Binder variants against 5678_t:CDS:1

The target is 5678_t:CDS:1, a protein from Glomeromycetes, and the binder is a 90-residue helical minibinder. Everything below, complexes and outcomes alike, was predicted by computation; no binding was measured in an assay.

Target sequence: MPLDPEEEKIFHVGEKTKYQFSQVITRYLVKNNLSEAEIANRLGLDKNATAKLLRGYVENFSLDSLIAYVDKLHLPLQQAQSTNADVR
Starting binder sequence: MSLEEARRRLEELRRAQEQLPEILSSGSEESRRRLRRNRRLIFEVVLAVIEESIRAGEPLSKEGRELIFAAFELVAELNMMEEELEEAAQ

Folding the sequences together gives this model.
């Protein structure tokens, strides 16, 4: 179903905004020397989803999901057994 | 940065942002630089909120989440203003 021009602009701006927000998160992850595999395990994402997140392909991520990934960052790697899959 | 300081900075940026539509109507490069600077500063607040949660070893509080959503909305408004300026230039 095609969007009218105003709906297309709103969608484009929303996706641009989500992309910019995701870069704050992913830059932090990369700056802290987490490998792609470590990021995948820590966030509970498969390899393809992790690659999309790190490349900025955010179409399939909601803002809520991105914030949920932030919640997975506060746990230390060695203590996060029930809530952090990157230890397992 | 404390969550209280983050809240105060975001409110200052929100107020500065409310003045941008009138300033941007001039089309000056200075007004465009103010838009970009405001967006950058909002993301610095977002990063500070995230870093405090990580430093404290605590999940984001309800207030921290609300600040991040508010920051997202402010950036979306700036991006809409910027999109409209680009349309007018064509």
């Amino acid at each position: 179903m095609p969007l009218d021009p105003e709906e297309e602009k709103i969608f484009h701006v929303g996706e641009k905004t989500k992309y910019q927000f995701s870069q704050v998160i992913t830059r932090y992850l990369v700056k802290n020397n987490l490998s792609e595999a470590e990021i995948a395990n820590r966030l509970g994402l498969d390899k393809n989803a992790t690659a999309k997140l790190l490349r900025g392909y955010v179409e399939n991520f909601s803002l809520d999901s991105l914030i949920a990934y932030v919640d997975k960052l506060h746990l230390p790697l060695q203590q996060a057994q029930s809530t952090n899959a990157d230890v397992r | 940065m404390s969550l209280e300081e983050a809240r105060r900075r975001l409110e200052e940026l929100r107020r500065a942002q409310e003045q941008l539509p009138e300033i941007l109507s001039s089309g000056s490069e200075e007004s465009r630089r103010r838009l970009r600077r405001n967006r950058r500063l909002i993301f610095e607040v977002v990063l500070a909120v995230i870093e405090e949660s990580i430093r404290a070893g605590e999940p984001l509080s309800k207030e921290g989440r609300e600040l991040i959503f508010a920051a997202f909305e402010l950036v979306a408004e700036l991006n809409m203003m910027e999109e409209e300026l680009e349309e007018a230039a064509q």

The site was almost entirely helical on the target. One stretch ran from Lys9 to Lys31 and offered both greasy residues (Ile10, Val13, Phe21, Val24) and several lysines. A second, from Leu63 to Leu73, added Ile67, Val70 and the acidic Asp64 and Asp71, with His74 in the loop just after it. The starting binder met this surface with its helix 2, its helix 3 and the loop between them. Each variant below was made on the parent, meaning the best design up to that point.

1. R39E + E84A changed one residue in helix 2 and one in helix 3. Arg39 sat close to target Lys16, a pairing of like charges, while Glu84 formed a salt bridge with target Lys9. As for R39E + E84A, the binder was predicted to end up binding worse, and the parent stayed. Glu39 gained a hydrogen bond to target Gln20, but Ala84 had no steady contact. The lost salt bridge may have cost more than the new bond returned, though the two swaps were not separated.

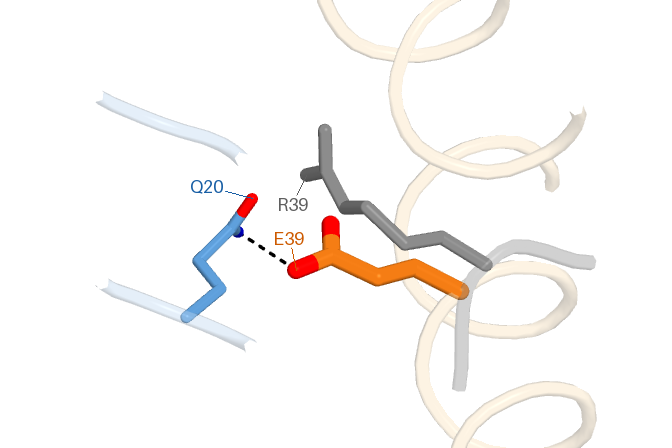
R39E beside target residue Gln20, with the old side chain in gray, the new one in orange and the target's residues in blue. Throughout, dashed lines are the polar contacts of just the one model drawn; a bond that most other predictions lack is treated as absent in the text.

2. E58N + F69V paired a loop swap with one in helix 3. Glu58 only brushed target His74, whereas Phe69 lay against target Leu63 and Ile67. With E58N + F69V made, binding to the target was predicted to be comparable, so the parent was kept. Asn58 still grazed His74, and Val69 kept just a light touch on Ile67. The smaller side chain plausibly explains the thinner contact, but nothing in the contacts shows why that loss went unpunished.

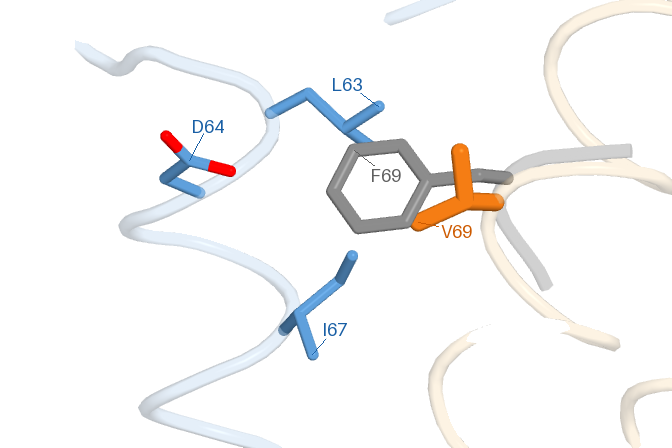
F69V near target residues Leu63, Asp64 and Ile67.

3. A76V was a single swap in helix 3, where Ala76 rested on target Thr17. Per the model, A76V probably lowered affinity for the target, and the parent was unchanged. Val76 touched the same threonine, so the contacts alone do not account for the drop. One possibility is that the bulkier side chain was crowded at a place that suited a small one.

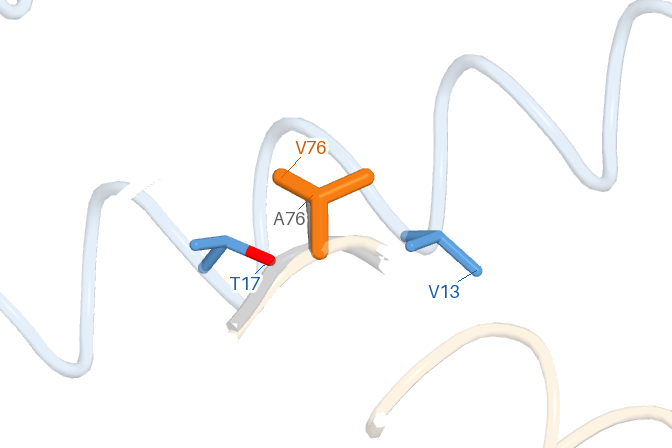
A76V near target residues Val13 and Thr17.

4. E58D + F72P combined the loop position with helix 3. Glu58 made its slight contact with target His74; Phe72 covered target Thr17, Lys18, Phe21 and Leu63. Per the model, binding after E58D + F72P, relative to the parent, moved sharply downward, and the swaps were dropped. The binder settled in a different predicted pose, with Pro72 against Ile67 and Asp58 just reaching Gln79. Proline tends to disrupt helices, which probably contributed, although Asp58 changed at the same time.

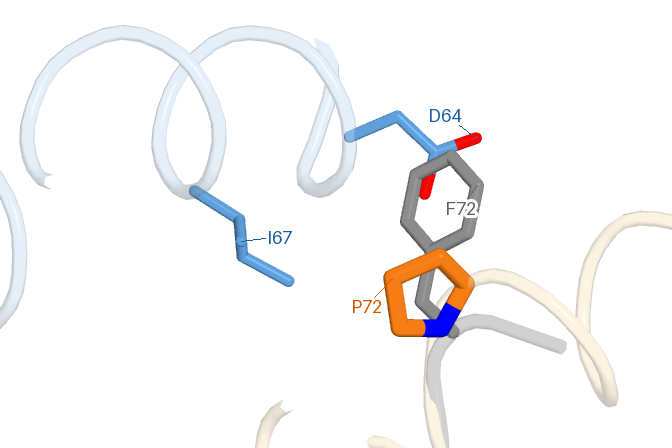
F72P near target residues Asp64 and Ile67, with the old binder laid onto the new pose.

5. E58Y + R65Y placed two tyrosines, one in the loop and one in helix 3. Glu58 skimmed target His74, and Arg65 lay along target Ile67. E58Y + R65Y was evaluated for its effect on binding to the target, and the predicted call was strongly unfavorable; the parent remained. Both tyrosines touched the same target residues as before, and binder Leu60 even gained contact with Asp71. The contacts therefore leave the size of the loss unexplained. Tyr65 did give up a positive charge near an acidic residue, which may have mattered.

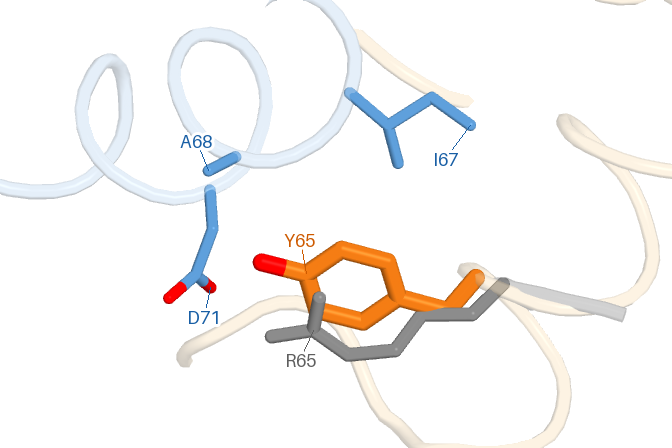
R65Y near target residues Ile67, Ala68 and Asp71.

6. N79E + M80A altered two neighbors in helix 3. Asn79 lay against target Lys16 and hydrogen-bonded to Thr17 and Gln20, while Met80 filled in against Lys9, Ile10 and Val13. Predicted binding of the target by this binder after N79E + M80A deteriorated badly, and the parent carried on. The model could not place the new complex with confidence, so no new contacts can be read. Shrinking Met80 to alanine would be expected to remove greasy contact, but the share owed to each swap is unknown.

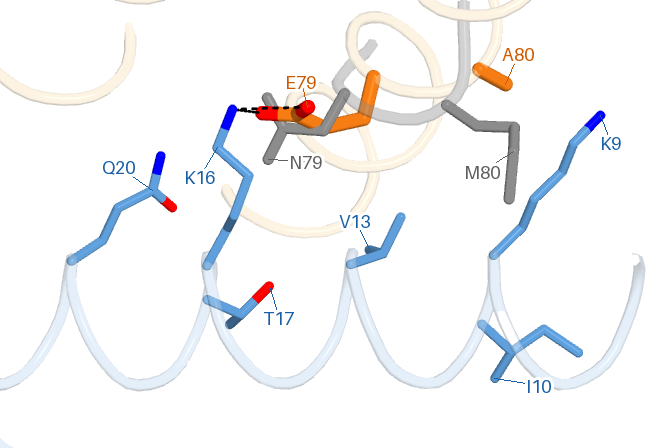
N79E + M80A near target residues Lys9, Ile10, Val13, Lys16, Thr17 and Gln20.

7. I54V + A56R fell near the end of helix 2. Ile54 nestled against target Tyr28 and Leu73, and Ala56 had no steady contact with the target. As for I54V + A56R, the binder was predicted to end up binding better, and it became the new parent. Val54 held the same two residues, and Arg56 still made no lasting contact. Elsewhere, binder Leu47 reached Tyr28 and Leu60 reached Asp71. Those additions may have helped, but the contacts do not show which swap brought the gain.

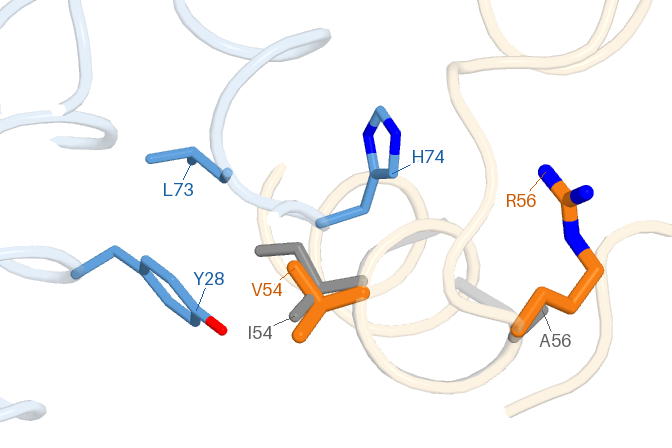
I54V + A56R near target residues Tyr28, Leu73 and His74.

8. I50Y + E58D joined a helix 2 swap to another try at the loop. Ile50 sat against target Val70, and Glu58 lightly touched His74. With I50Y + E58D made, binding to the target was predicted to be far poorer, and the parent with Val54 and Arg56 stood. No reliable placement came out of the model, leaving the new side chains without contacts to interpret. Tyrosine is larger and more polar than isoleucine and may have fitted poorly against Val70, but Asp58 was changed alongside it.

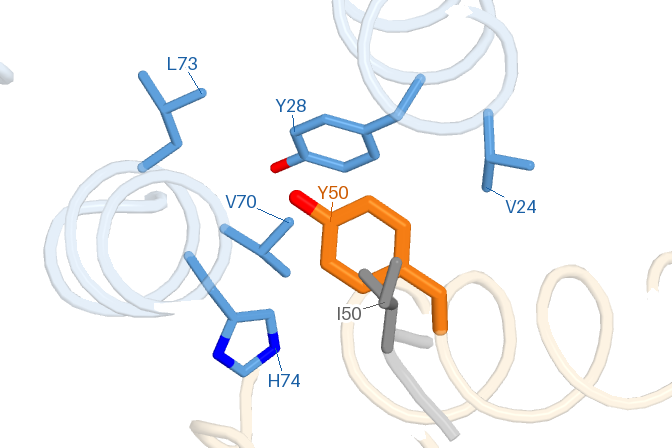
I50Y near target residues Val24, Tyr28, Val70, Leu73 and His74.

9. R65K was made alone in helix 3, where Arg65 rested on target Ile67. Per the model, R65K probably did not alter affinity for the target, so Arg65 was retained. Lys65 turned up against Asp71 instead and formed a salt bridge with it. Lysine keeps the positive charge of arginine, which is a likely reason the exchange was tolerated.

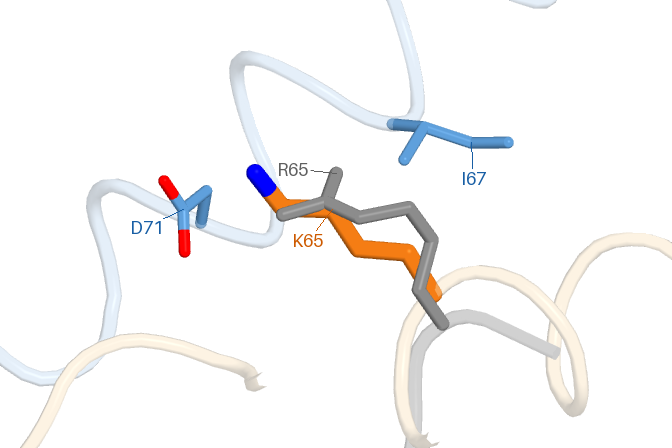
R65K near target residues Ile67 and Asp71.

10. I68F was another single swap in helix 3. Ile68 lay on target Phe21 and Ile67. Per the model, binding after I68F, relative to the parent, moved upward, and Phe68 was carried forward. The new ring kept both contacts and added Val70, while binder Gly57 gained a backbone hydrogen bond to His74 and Val75 met Phe21. Leu60 lost Asp71 and Phe69 lost Ile67. The larger aromatic side chain probably covered more of this greasy patch.

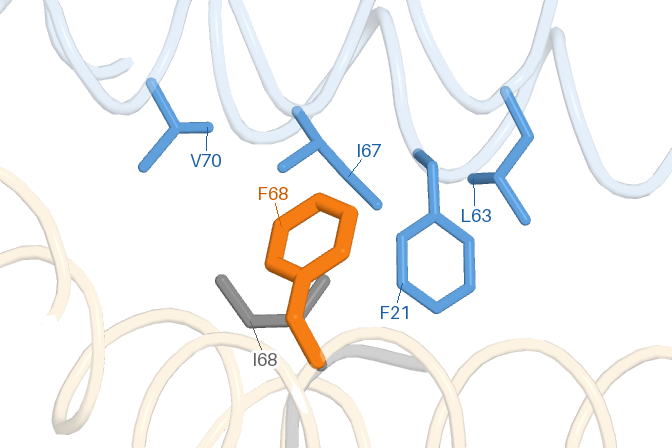
I68F near target residues Phe21, Leu63, Ile67 and Val70.

11. F72I + V75Y changed two helix 3 residues one turn apart. Phe72 covered target Thr17, Lys18, Phe21 and Leu63; Val75 sat on Thr17 and Phe21. F72I + V75Y was evaluated for its effect on binding to the target, and the predicted call was strongly unfavorable, leaving the parent in place. Ile72 held only Phe21 and Leu63, and Tyr75 merely grazed Thr17 and Gln20. Binder Phe43 also lost Gln20 and Phe21. The smaller Ile72 probably covered less surface, but the pair cannot be split.

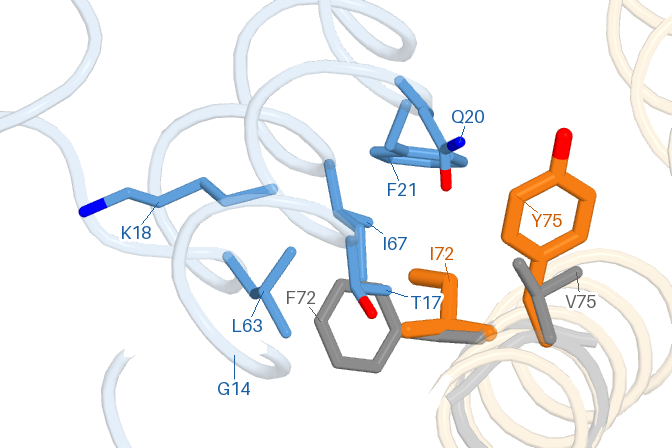
F72I + V75Y near target residues Gly14, Thr17, Lys18, Gln20, Phe21, Leu63 and Ile67.

12. F43L + A71S took one residue from each helix. Phe43 in helix 2 lay across target Gln20, Phe21 and Val24, and Ala71 in helix 3 touched Phe21. Predicted binding of the target by this binder after F43L + A71S improved, and both swaps entered the parent. Leu43 and Ser71 kept all of those contacts, while binder Leu47 gained Val24 and Phe69 regained Ile67. Leucine is smaller than phenylalanine yet still greasy, which may have let the helices settle closer, though Ser71 could equally have contributed.

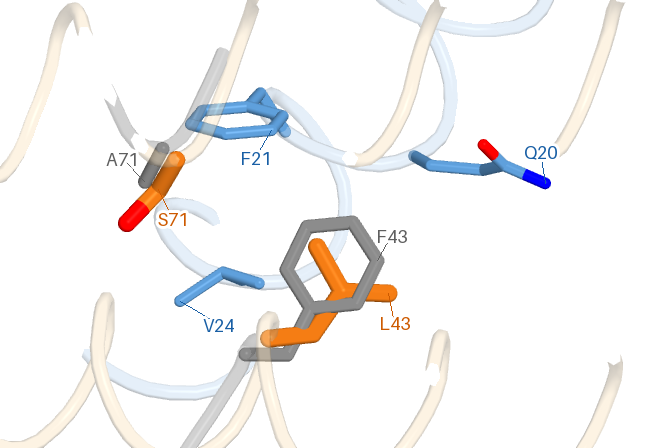
F43L + A71S near target residues Gln20, Phe21 and Val24.

13. V75I + E84W returned to two helix 3 positions. Val75 rested on target Thr17 and Phe21, and Glu84 was salt-bridged to Lys9. As for V75I + E84W, the binder was predicted to end up binding worse, and the parent was not replaced. Ile75 touched the same two residues, but Trp84 found no steady partner. Losing the negative charge opposite Lys9 is a plausible cause, with some doubt because Ile75 came along.

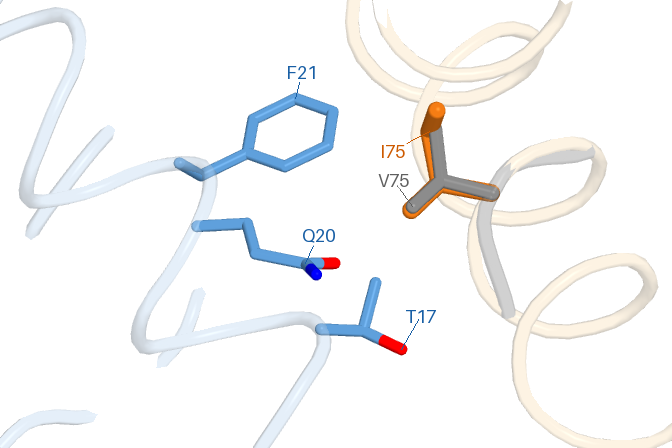
V75I near target residues Thr17, Gln20 and Phe21.

14. F68E changed only the phenylalanine in helix 3 that now lay over target Phe21, Leu63, Ile67 and Val70. With F68E made, binding to the target was predicted to be far poorer, and Phe68 stayed. The model offered no trustworthy arrangement of the complex. A charged side chain is poorly suited to a greasy patch, and this swap was made alone, so the loss belongs to it.

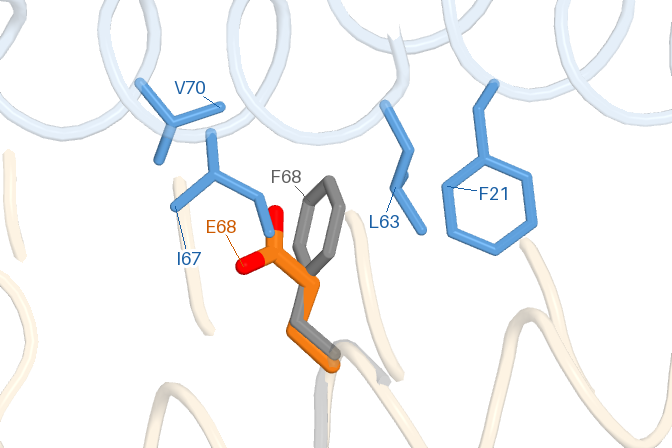
F68E near target residues Phe21, Leu63, Ile67 and Val70, with the variant laid onto the earlier design's pose.

15. R65N + V75S put two small polar residues into helix 3. Arg65 was by now salt-bridged to target Asp71, and Val75 sat on Thr17 and Phe21. Per the model, R65N + V75S probably lowered affinity for the target by a large margin, and the parent held. The predicted pose shifted: Asn65 brushed Pro76, Leu77, Gln78 and Gln79, and Ser75 touched nothing steadily. Loss of a charge and of a greasy contact would both fit, without showing which weighed more.

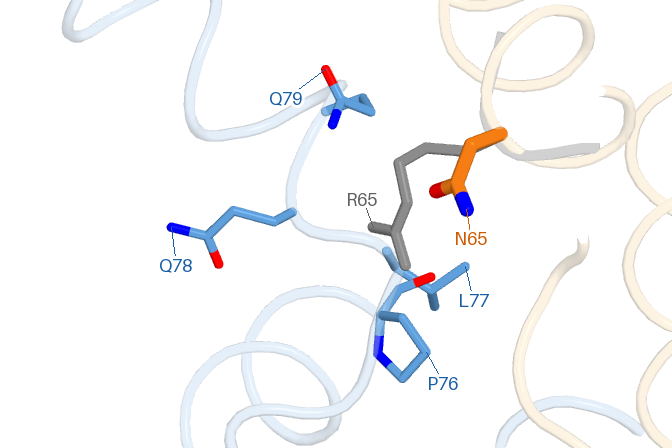
R65N near target residues Pro76, Leu77, Gln78 and Gln79, with the old binder laid onto the new pose.

16. R39S + S71F touched both helices. Arg39 was near the like-charged target Lys16, and Ser71 contacted Phe21. Per the model, binding after R39S + S71F, relative to the parent, moved far downward, and neither swap was kept. Ser39 and Phe71 both lacked steady contacts. Elsewhere, Pro59 lost Asp71, Val75 lost Phe21 and Glu84 lost its salt bridge with Lys9. The bulky Phe71 may have been too large for its place, but that remains an inference from a double change.

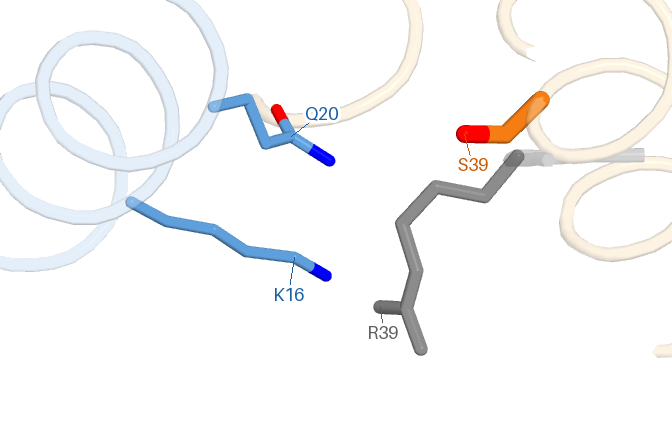
R39S near target residues Lys16 and Gln20.

17. L60F + M80F brought in two phenylalanines, in the loop and in helix 3. Leu60 lay on target Val70, with its backbone hydrogen-bonded to Asp71; Met80 met Lys9, Ile10 and Val13. L60F + M80F was evaluated for its effect on binding to the target, and the predicted call was unfavorable, so the parent was left alone. Phe60 kept its contacts and added Asp71, but Phe80 lost Ile10. Binder Glu44 gained a salt bridge with Arg27, and Pro59 lost Asp71. The rigid ring may have suited position 80 less well than flexible methionine.

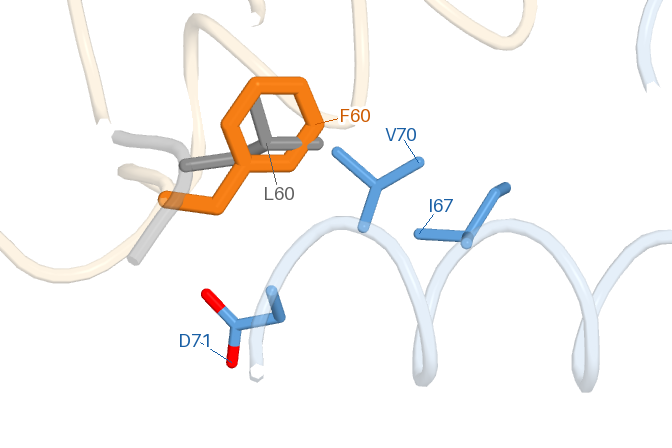
L60F near target residues Ile67, Val70 and Asp71.

18. L47Y + R65L altered helix 2 and helix 3. Leu47 lay against target Val24 and Tyr28, and Arg65 held its salt bridge with Asp71. Predicted binding of the target by this binder after L47Y + R65L deteriorated markedly, and the parent was retained. The complex could not be placed with confidence. Leu65 could not have kept the salt bridge, which probably hurt, but Tyr47 may have done harm as well.

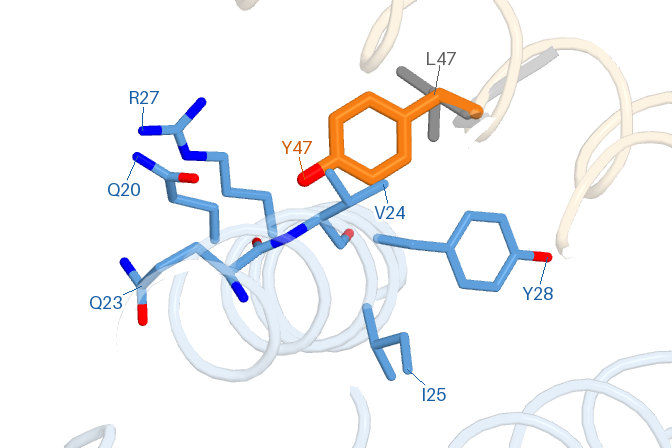
L47Y near target residues Gln20, Gln23, Val24, Ile25, Arg27 and Tyr28, with the variant laid onto the earlier design's pose.

The best design overall was therefore the parent from variant 12, carrying F43L, I54V, A56R, I68F and A71S. It was predicted to bind far better than the starting binder.

Final binder sequence: MSLEEARRRLEELRRAQEQLPEILSSGSEESRRRLRRNRRLILEVVLAVIEESVRRGEPLSKEGRELFFASFELVAELNMMEEELEEAAQ

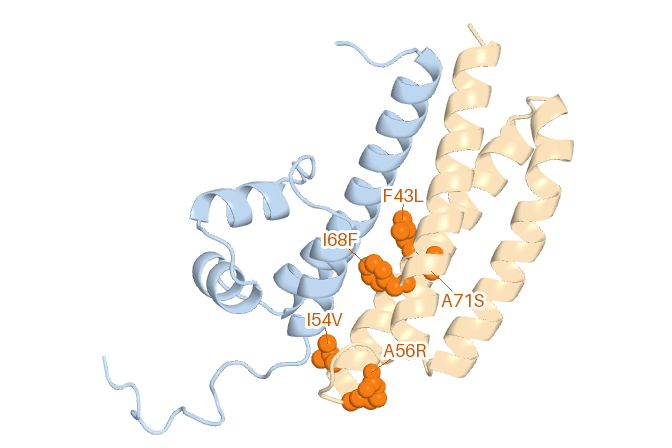
The whole final complex, with the target in pale blue, the binder in pale orange and the side chains that differ from the start as orange spheres.

What this target wants from a binder

The clearest lesson concerns position 68, facing target Phe21, Leu63, Ile67 and Val70. The predictions favor a large aromatic residue there: phenylalanine beat isoleucine, and glutamate was far worse, each as a lone swap. Phe72 extends the same greasy cover, and both of its replacements came in pairs that did much worse.

Where helix 3 passes target Thr17, the predictions favor alanine over valine at position 76. Val75 is best left alone for now, since isoleucine, tyrosine and serine all appeared in losing pairs. Asn79 and Met80 also look worth keeping, with less certainty about either one alone.

Charge matters at the edges. Position 65, near Asp71, seems to want a positive side chain: lysine matched arginine, while tyrosine, asparagine and leucine came only in variants that fared far worse. Glu84 faces Lys9, and both pairs that removed it lost ground. Glu82 and Glu87 make similar salt bridges with Lys16 and Lys9, but were never varied.

On helix 2, medium-sized greasy residues suit the surface around Val24, Tyr28 and Val70: Leu43, Leu47, Ile50 and Val54. Tyrosine at 47 or 50 is best avoided, though both were tried only in pairs. In the loop, Leu60 covers Val70 while its backbone bonds to Asp71. Overall, the predictions favor a greasy center ringed by matched charges, and caution against proline in helix 3, charge in the center and added bulk where the fit is already close.